# Tuning a helical minibinder against a BlaI/MecI/CopY family regulator

The starting design is a 64-residue, three-helix minibinder that lies against a BlaI/MecI/CopY family transcriptional regulator from Eubacteriales. All structures and binding effects described here are computed rather than measured, and may be mistaken.

Target sequence: MQQGQELAPVFLLTESVYCDRLKMKKDHPSKGGSTMSVQEPLRLAEGEYRFACLVWDHEPLPSGELVKLAAEALGWKKSTTYTVLKKLCERGVLQNAGGTVTSRVAKQAVQCAESAAVVDKTFGGSLPRFVAAFLSAKPISDAEAAEIRALLDAAHDKEG

Starting binder sequence: SPEEESKEARAFLMFFYQIMIFNREKISEKLYEKTIKLMKRIAERSGSERAMEDYEDFKKFLLS

The two are predicted to dock like this:
């Protein structure tokens, strides 16, 4: 039973097409979009991720309000908040225009970049191993397995 | 380890989220609902707060 198990195209959609084809706030401020540096700005440290979440949840917002939110949610001092804000603006993740803060990349693009890194590191970039771990770890019915297979087949045909 | 399990669970959630988004028109309502429920179970069984956050984010977009 090997039909419909072309899972590499689904991960190609995950890693490249998601960032390119879904939709994104974009414009990398320092370079075009063709360099490998696109992935690196999207790989945030945990504190940076939590800070970006404050922006995604409240944008557009004044930087002074962001300082208040970061103090409440993260325990950050004002100086820490402005340092991280500047850093993420320079990396093209956030924008501070006249004291109004917005995001330049979607939350999902950051989540996608993190997931791609996990597949590379944990499964050696192997989609078959990634899917095998899922199917082995979950007690799913034969009907559910067939439906999941139909879903994966649909994803594969989409690339064509 | 709990950290690795968290990261793996989140990768599974992103995997199914992207399949659902890119292929919505090819997926029956029944399969769509079942997949969302499966994503919830994966997040819950991971024991990861971050995985549950990701699940809730994805569910919001899938149901909007």
């Amino acid at each position: 039973m090997q039909q419909g198990q072309e899972l590499a195209p689904v991960f190609l959609l995950t890693e490249s097409v998601y960032c390119d084809r879904l939709k994104m706030k974009k414009d990398h401020p320092s370079k075009g979009g063709s360099t490998m540096s696109v992935q690196e700005p999207l790989r945030l440290a945990e504190g940076e991720y939590r800070f970006a979440c404050l922006v995604w949840d409240h944008e557009p917002l004044p930087s002074g309000e962001l300082v208040k939110l970061a103090a409440e949610a993260l325990g950050w001092k004002k100086s820490t908040t402005y340092t991280v804000l500047k850093k993420l603006c320079e990396r093209g993740v956030l924008q501070n225009a006249g004291g109004t803060v917005t995001s330049r990349v979607a939350k999902q693009a950051v989540q996608c970049a993190e997931s791609a890194a996990v597949v590379d590191k944990t499964f050696g970039g192997s989609l078959p191993r990634f899917v095998a771990a899922f199917l082995s770890a979950k007690p799913i019915s034969d009907a559910e397995a067939a439906e999941i297979r139909a879903l994966l087949d649909a994803a594969h045909d989409k690339e064509g | 380890s709990p950290e690795e399990e968290s990261k793996e669970a989140r990768a599974f959630l992103m995997f199914f989220y992207q399949i659902m988004i890119f292929n919505r028109e090819k997926i029956s309502e029944k399969l769509y609902e079942k997949t969302i429920k499966l994503m919830k179970r994966i997040a819950e069984r991971s024991g990861s707060e971050r995985a549950m956050e990701d699940y809730e984010d994805f569910k919001k977009f899938l149901l909007s």

The binder's first helix supplies most of the interface, setting Ala11, Phe12, Phe15 and Phe16 against a hydrophobic target surface that includes Val118, Phe130, Phe134, Leu151 and Leu152. The second helix touches the same region. The third makes largely polar contacts, including salt bridges to target Glu46, Arg50, Lys107 and Glu114.

## Trial 1

What happens on changing binder Glu8 to Leu, in the first helix?

Result: The change is predicted to be beneficial. Glu8 only grazes target Val118, whereas Leu8 rests against target Phe123 and Phe130. A nonpolar side chain probably suits these aromatic rings better than a carboxylate does. Leu8 enters the running best.

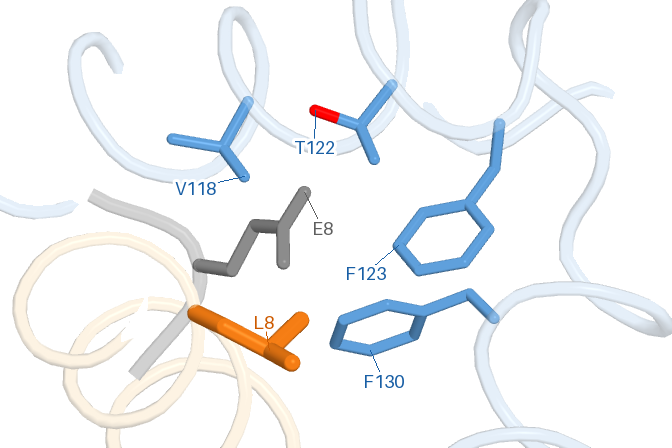
Glu8 to Leu, with the old side chain in gray, the new one in orange, and target residues including Val118, Phe123 and Phe130 in blue. Only one of the repeated predictions is pictured each time, with dashes for its possible hydrogen bonds; the text goes by what most predictions agree on, which may be fewer bonds.

## Trial 2

What follows from changing Arg50 to Gln in the binder's third helix?

Result: This is expected to reduce affinity greatly. Binder Arg50 forms salt bridges with target Glu46 and Glu114 and lies against target Tyr49. The variant cannot be placed reliably on the target. Neutral glutamine cannot make salt bridges, so the loss of charge pairing is a likely cause. Arg50 stays.

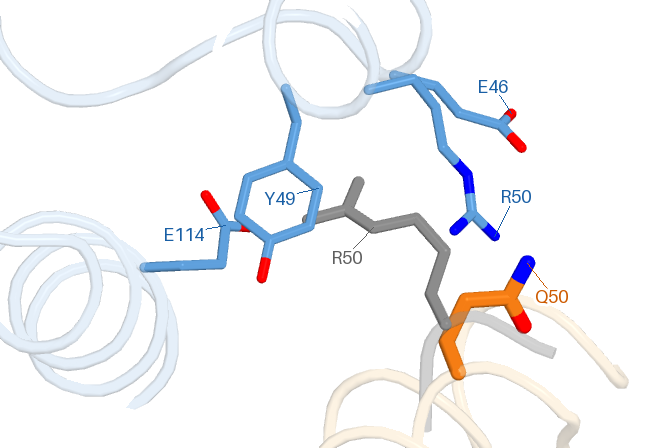
Binder Arg50 to Gln, beside target Glu46, Tyr49, Arg50 and Glu114.

## Trial 3

How does the binder respond to changing Phe12 to Lys, in the first helix?

Result: It is predicted to bind far more weakly. Phe12 nestles against target Phe130 and Phe134, and with lysine no dependable binding arrangement emerges. Burying a charge among those rings would presumably be costly. The change is dropped.

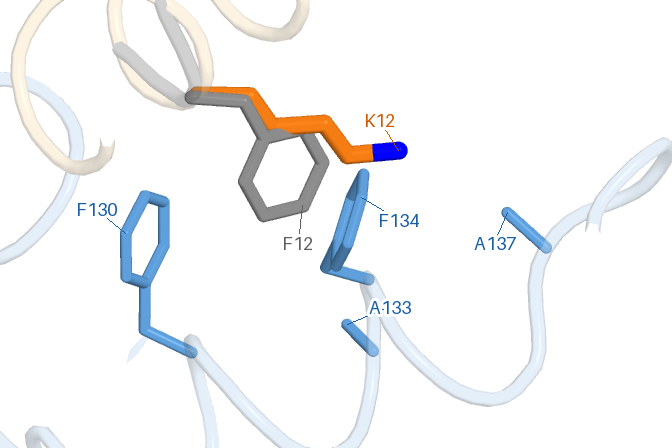
Phe12 to Lys, overlaid on the earlier design's pose, near target Phe130, Ala133, Phe134 and Ala137.

## Trial 4

What does changing binder Phe61 to Pro do, near the end of the third helix?

Result: It is expected to enhance affinity. Although Phe61 meets target Gln108 in the starting design, it has no consistent contact in the running best, and neither does proline. Elsewhere, binder Arg45 gains a hydrogen bond to the backbone of target Pro139, while binder Lys26 leaves target Ala154. The benefit may be indirect, as these contacts do not clearly explain it. Pro61 is carried forward.

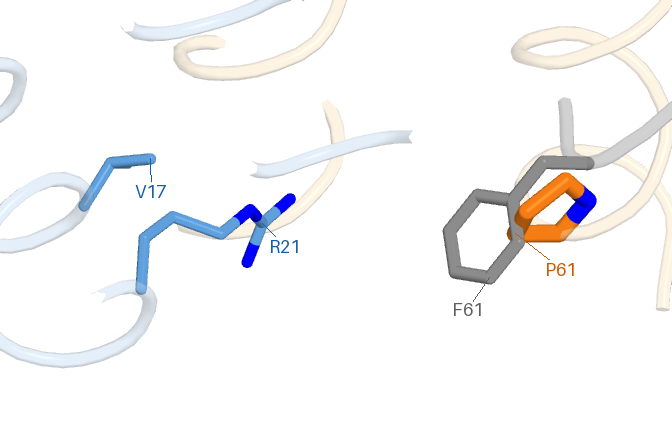
Phe61 to Pro, shown with target Val17 and Arg21.

## Trial 5

What is the effect of changing Phe15 to Glu in the binder's first helix?

Result: The change is predicted to be strongly deleterious. Phe15 sits among target Leu127, Phe130 and Leu152, while glutamate merely brushes target Ser115 and Val119. It probably both gives up hydrophobic packing and brings charge into an oily site. Phe15 is retained.

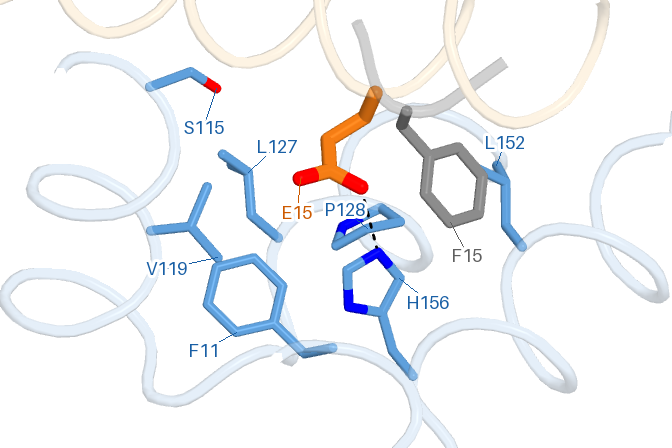
Phe15 to Glu, with target residues including Ser115, Val119, Leu127 and Leu152.

## Trial 6

Farther along that helix, what comes of changing binder Phe22 to Asn?

Result: The change is predicted to be neutral. Phe22 touches target Leu13, and asparagine finds no lasting partner, suggesting that this particular hydrophobic contact contributes little. The running best keeps Phe22.

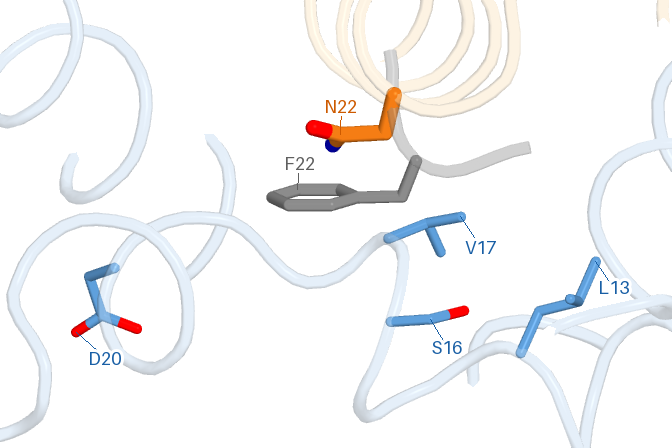
Phe22 to Asn, near target Leu13, Ser16, Val17 and Asp20.

## Trial 7

How does changing Ala11 to Tyr in the first helix affect the binder?

Result: The variant is predicted to bind much more weakly. Ala11 fits against target Ser115, Val118 and Phe130; with tyrosine, the binder's placement becomes uncertain. A space that suits a methyl group probably cannot hold a phenol ring. Ala11 remains.

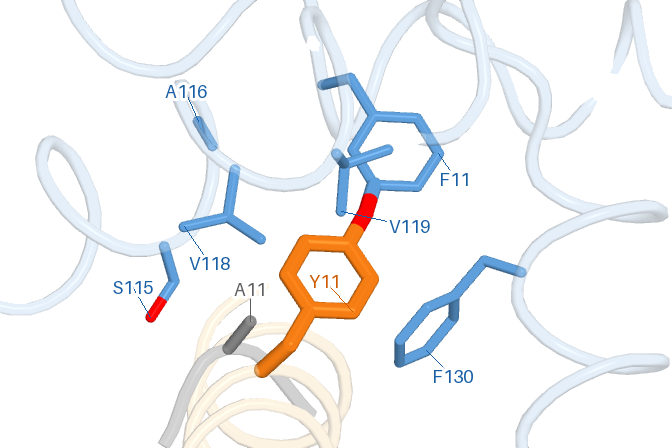
Ala11 to Tyr, amid target residues including Ser115, Val118, Val119 and Phe130.

## Trial 8

What happens in the second helix on changing binder Lys34 to Arg?

Result: Affinity is expected to stay about the same. Both side chains lie along target Glu147 and form a salt bridge with it, so either cation seems to serve. Binder Arg45 loses its hydrogen bond to target Pro139, and binder Asp54 its packing against target Gln111, without evident net cost. Lys34 stays.

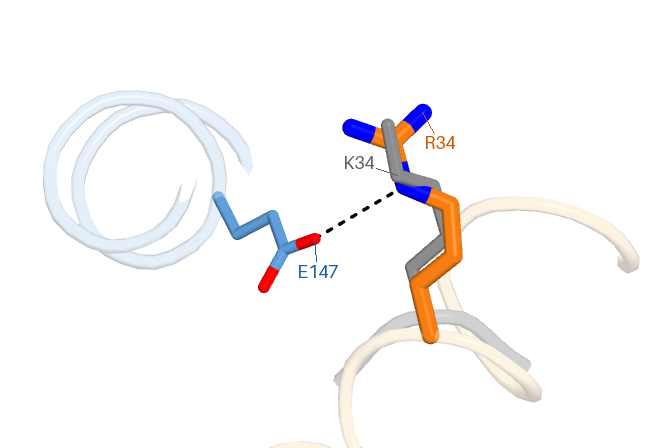
Lys34 to Arg, beside target Glu147.

## Trial 9

What does changing binder Phe12 to His do in the first helix?

Result: It is predicted to be highly deleterious. No trustworthy model of the complex emerges, whereas phenylalanine settles against target Phe130 and Phe134. Histidine is aromatic but smaller and more polar. Taken with the lysine variant, this suggests that the site needs hydrophobic bulk, and Phe12 is kept.

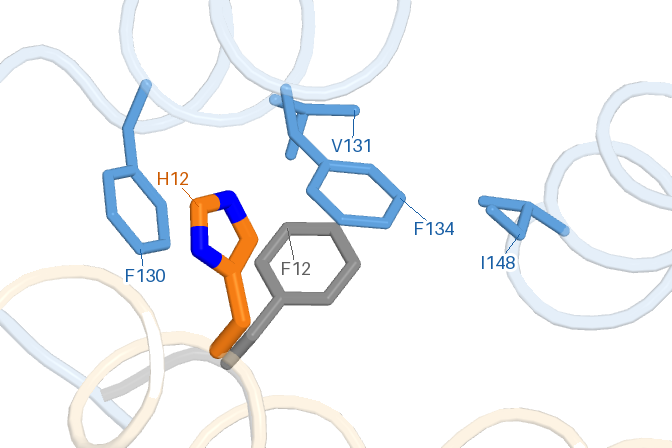
Phe12 to His, with target Phe130, Val131, Phe134 and Ile148.

## Trial 10

What follows from changing Arg41 to Tyr in the binder's second helix?

Result: This is expected to reduce affinity sharply. Arg41 pairs with target Glu144 and Glu147, while tyrosine makes no persistent contact. The Arg45 and Asp54 contacts lost in trial 8 disappear here too. Since that loss was tolerated, removing positive charge beside the acidic patch is the likelier cause. The change is discarded.

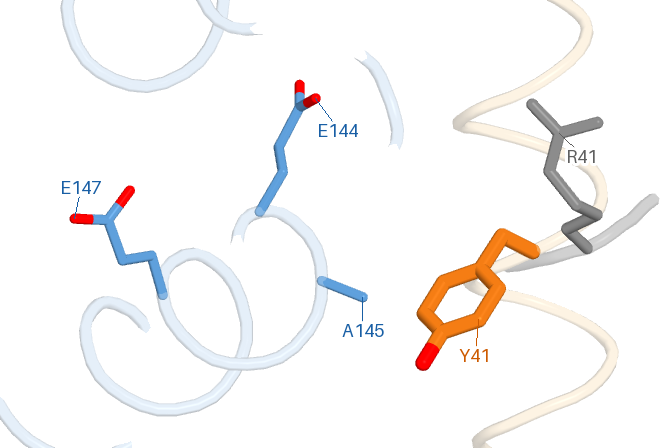
Arg41 to Tyr, near target Glu144, Ala145 and Glu147.

## Trial 11

How does the binder fare on changing Gln18 to Asn, in the first helix?

Result: It is predicted to bind more weakly. Gln18 touches target Thr14 and hydrogen bonds to it, whereas asparagine only skims target Tyr18. With one methylene fewer, the amide probably falls short of its partner. Gln18 is retained.

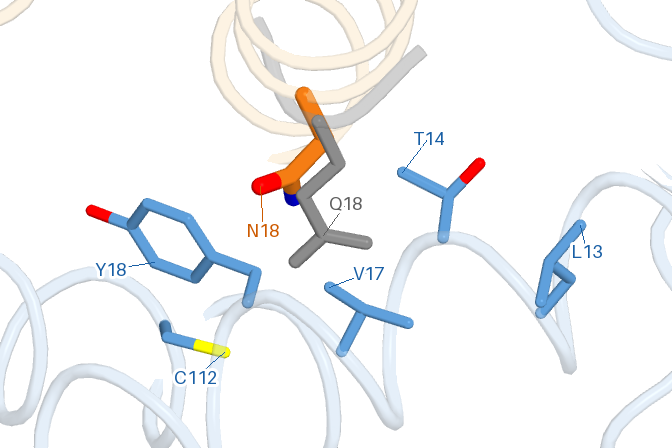
Gln18 to Asn, with target residues including Thr14 and Tyr18.

## Trial 12

What is the effect of changing binder Ala11 to Leu, in the first helix?

Result: The change is predicted to be strongly deleterious. Leucine keeps alanine's target neighbors, Ser115, Val118 and Phe130, and adds Val119 and Phe123, while binder Asp54 loses its packing against target Gln111. Touching more residues need not mean fitting better: like tyrosine, leucine may crowd a spot where the helices approach closely. Ala11 stays.

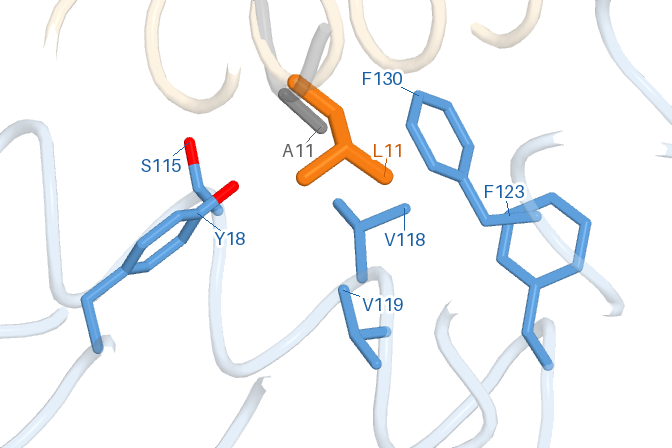
Ala11 to Leu, among target residues including Ser115, Val118, Val119, Phe123 and Phe130.

## Trial 13

What comes of changing Arg45 to Glu in the binder's second helix?

Result: The charge reversal is predicted to be neutral. Arg45 hydrogen bonds to the backbone of target Pro139 and forms a salt bridge with target Glu144, while glutamate holds no stable contact. The contacts do not explain this tolerance, though solvent-exposed polar pairs often add little net energy. The running best keeps Arg45.

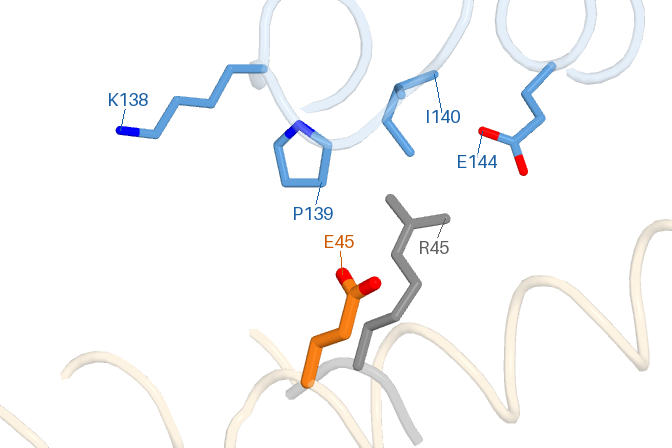
Arg45 to Glu, beside target Lys138, Pro139, Ile140 and Glu144.

## Trial 14

In the third helix, what does changing binder Phe58 to Leu do?

Result: It is expected to reduce affinity. Phe58 leans on target Gln111, but leucine makes only glancing contact with target Gln108 and Gln111. Binder Arg45 also loses its hydrogen bond to target Pro139. The broad ring probably covers this surface better, and Phe58 remains.

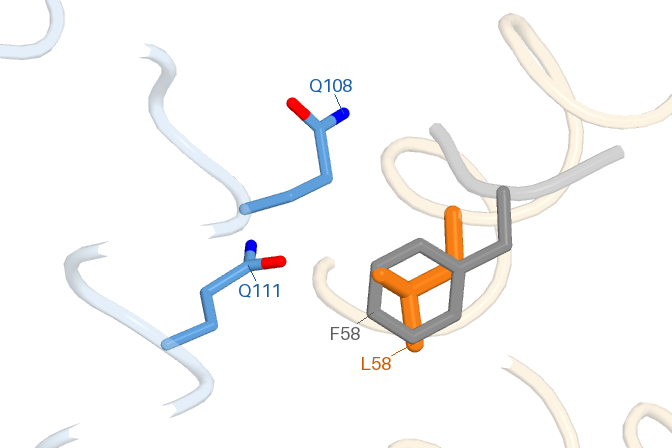
Phe58 to Leu, next to target Gln108 and Gln111.

## Trial 15

What happens on changing binder Arg41 to Lys, in the second helix?

Result: The variant is predicted to bind more tightly. Arginine forms salt bridges with target Glu144 and Glu147, lysine with Glu144 alone. Unlike tyrosine, lysine preserves the positive charge, but the contacts leave its advantage over arginine unexplained. Lys41 joins the running best.

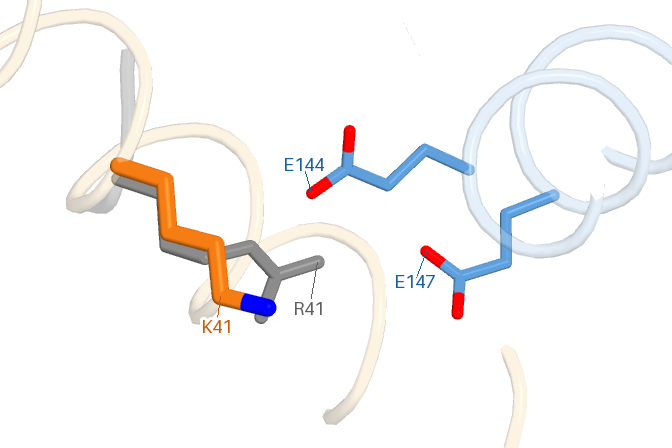
Arg41 to Lys, with target Glu144 and Glu147.

## Trial 16

How does changing Phe16 to Leu in the first helix affect the binder?

Result: The change is predicted to be beneficial. Phe16 presses against target Ile148 and Leu151, while leucine scarcely reaches Leu151. However, binder Phe12 gains target Val131 and Ile148, and binder Tyr17 gains target Leu22. In exchange, binder Phe15 loses target Phe130, binder Leu31 loses target Glu147, and binder Lys41 loses its salt bridge to target Glu144. The smaller side chain may let its neighbors settle more favorably. Leu16 is kept.

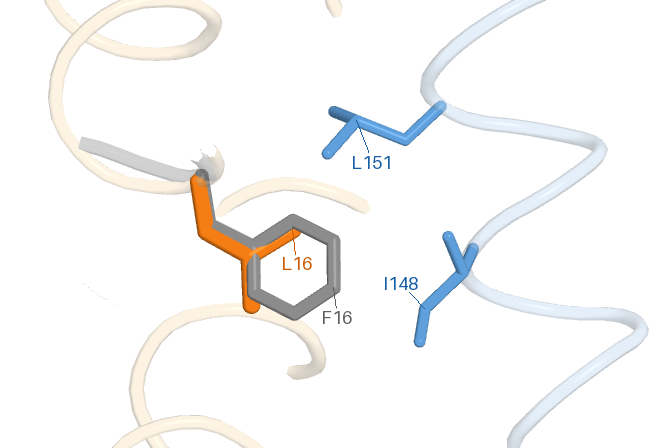
Phe16 to Leu, beside target Ile148 and Leu151.

## The final design and what the target wants

The overall best combines Glu8 to Leu, Phe16 to Leu, Arg41 to Lys and Phe61 to Pro. It is predicted to bind far more tightly than the starting design, and its interface is modelled with confidence.

Final binder sequence: SPEEESKLARAFLMFLYQIMIFNREKISEKLYEKTIKLMKKIAERSGSERAMEDYEDFKKPLLS

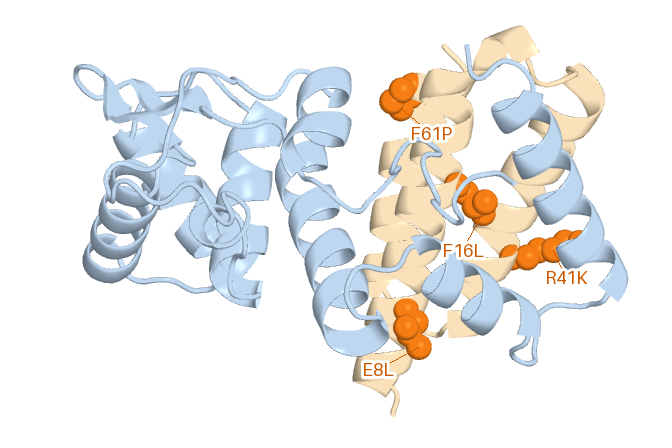
The final complex, with the target in pale blue, the binder in pale orange, and side chains that differ from the start as orange spheres.

The predictions favor a hydrophobic face on the binder's first helix, sized position by position. That means Leu8 against target Phe123, Phe12 and Phe15 in the nonpolar core, a small Ala11, and leucine over phenylalanine at position 16.

Around this core, they favor binder Arg50 between target Glu46 and Glu114, and a positive residue, preferably lysine, at binder position 41 near target Glu144. They also prefer the binder's Gln18 to a shorter amide, Phe58 to leucine and, for unclear reasons, Pro61 to phenylalanine. Binder positions 22, 34 and 45 tolerate the changes tried.

The predictions argue against adding bulk at binder position 11, putting polar or charged side chains at 12 or 15, and removing the positive charge at 41 or 50.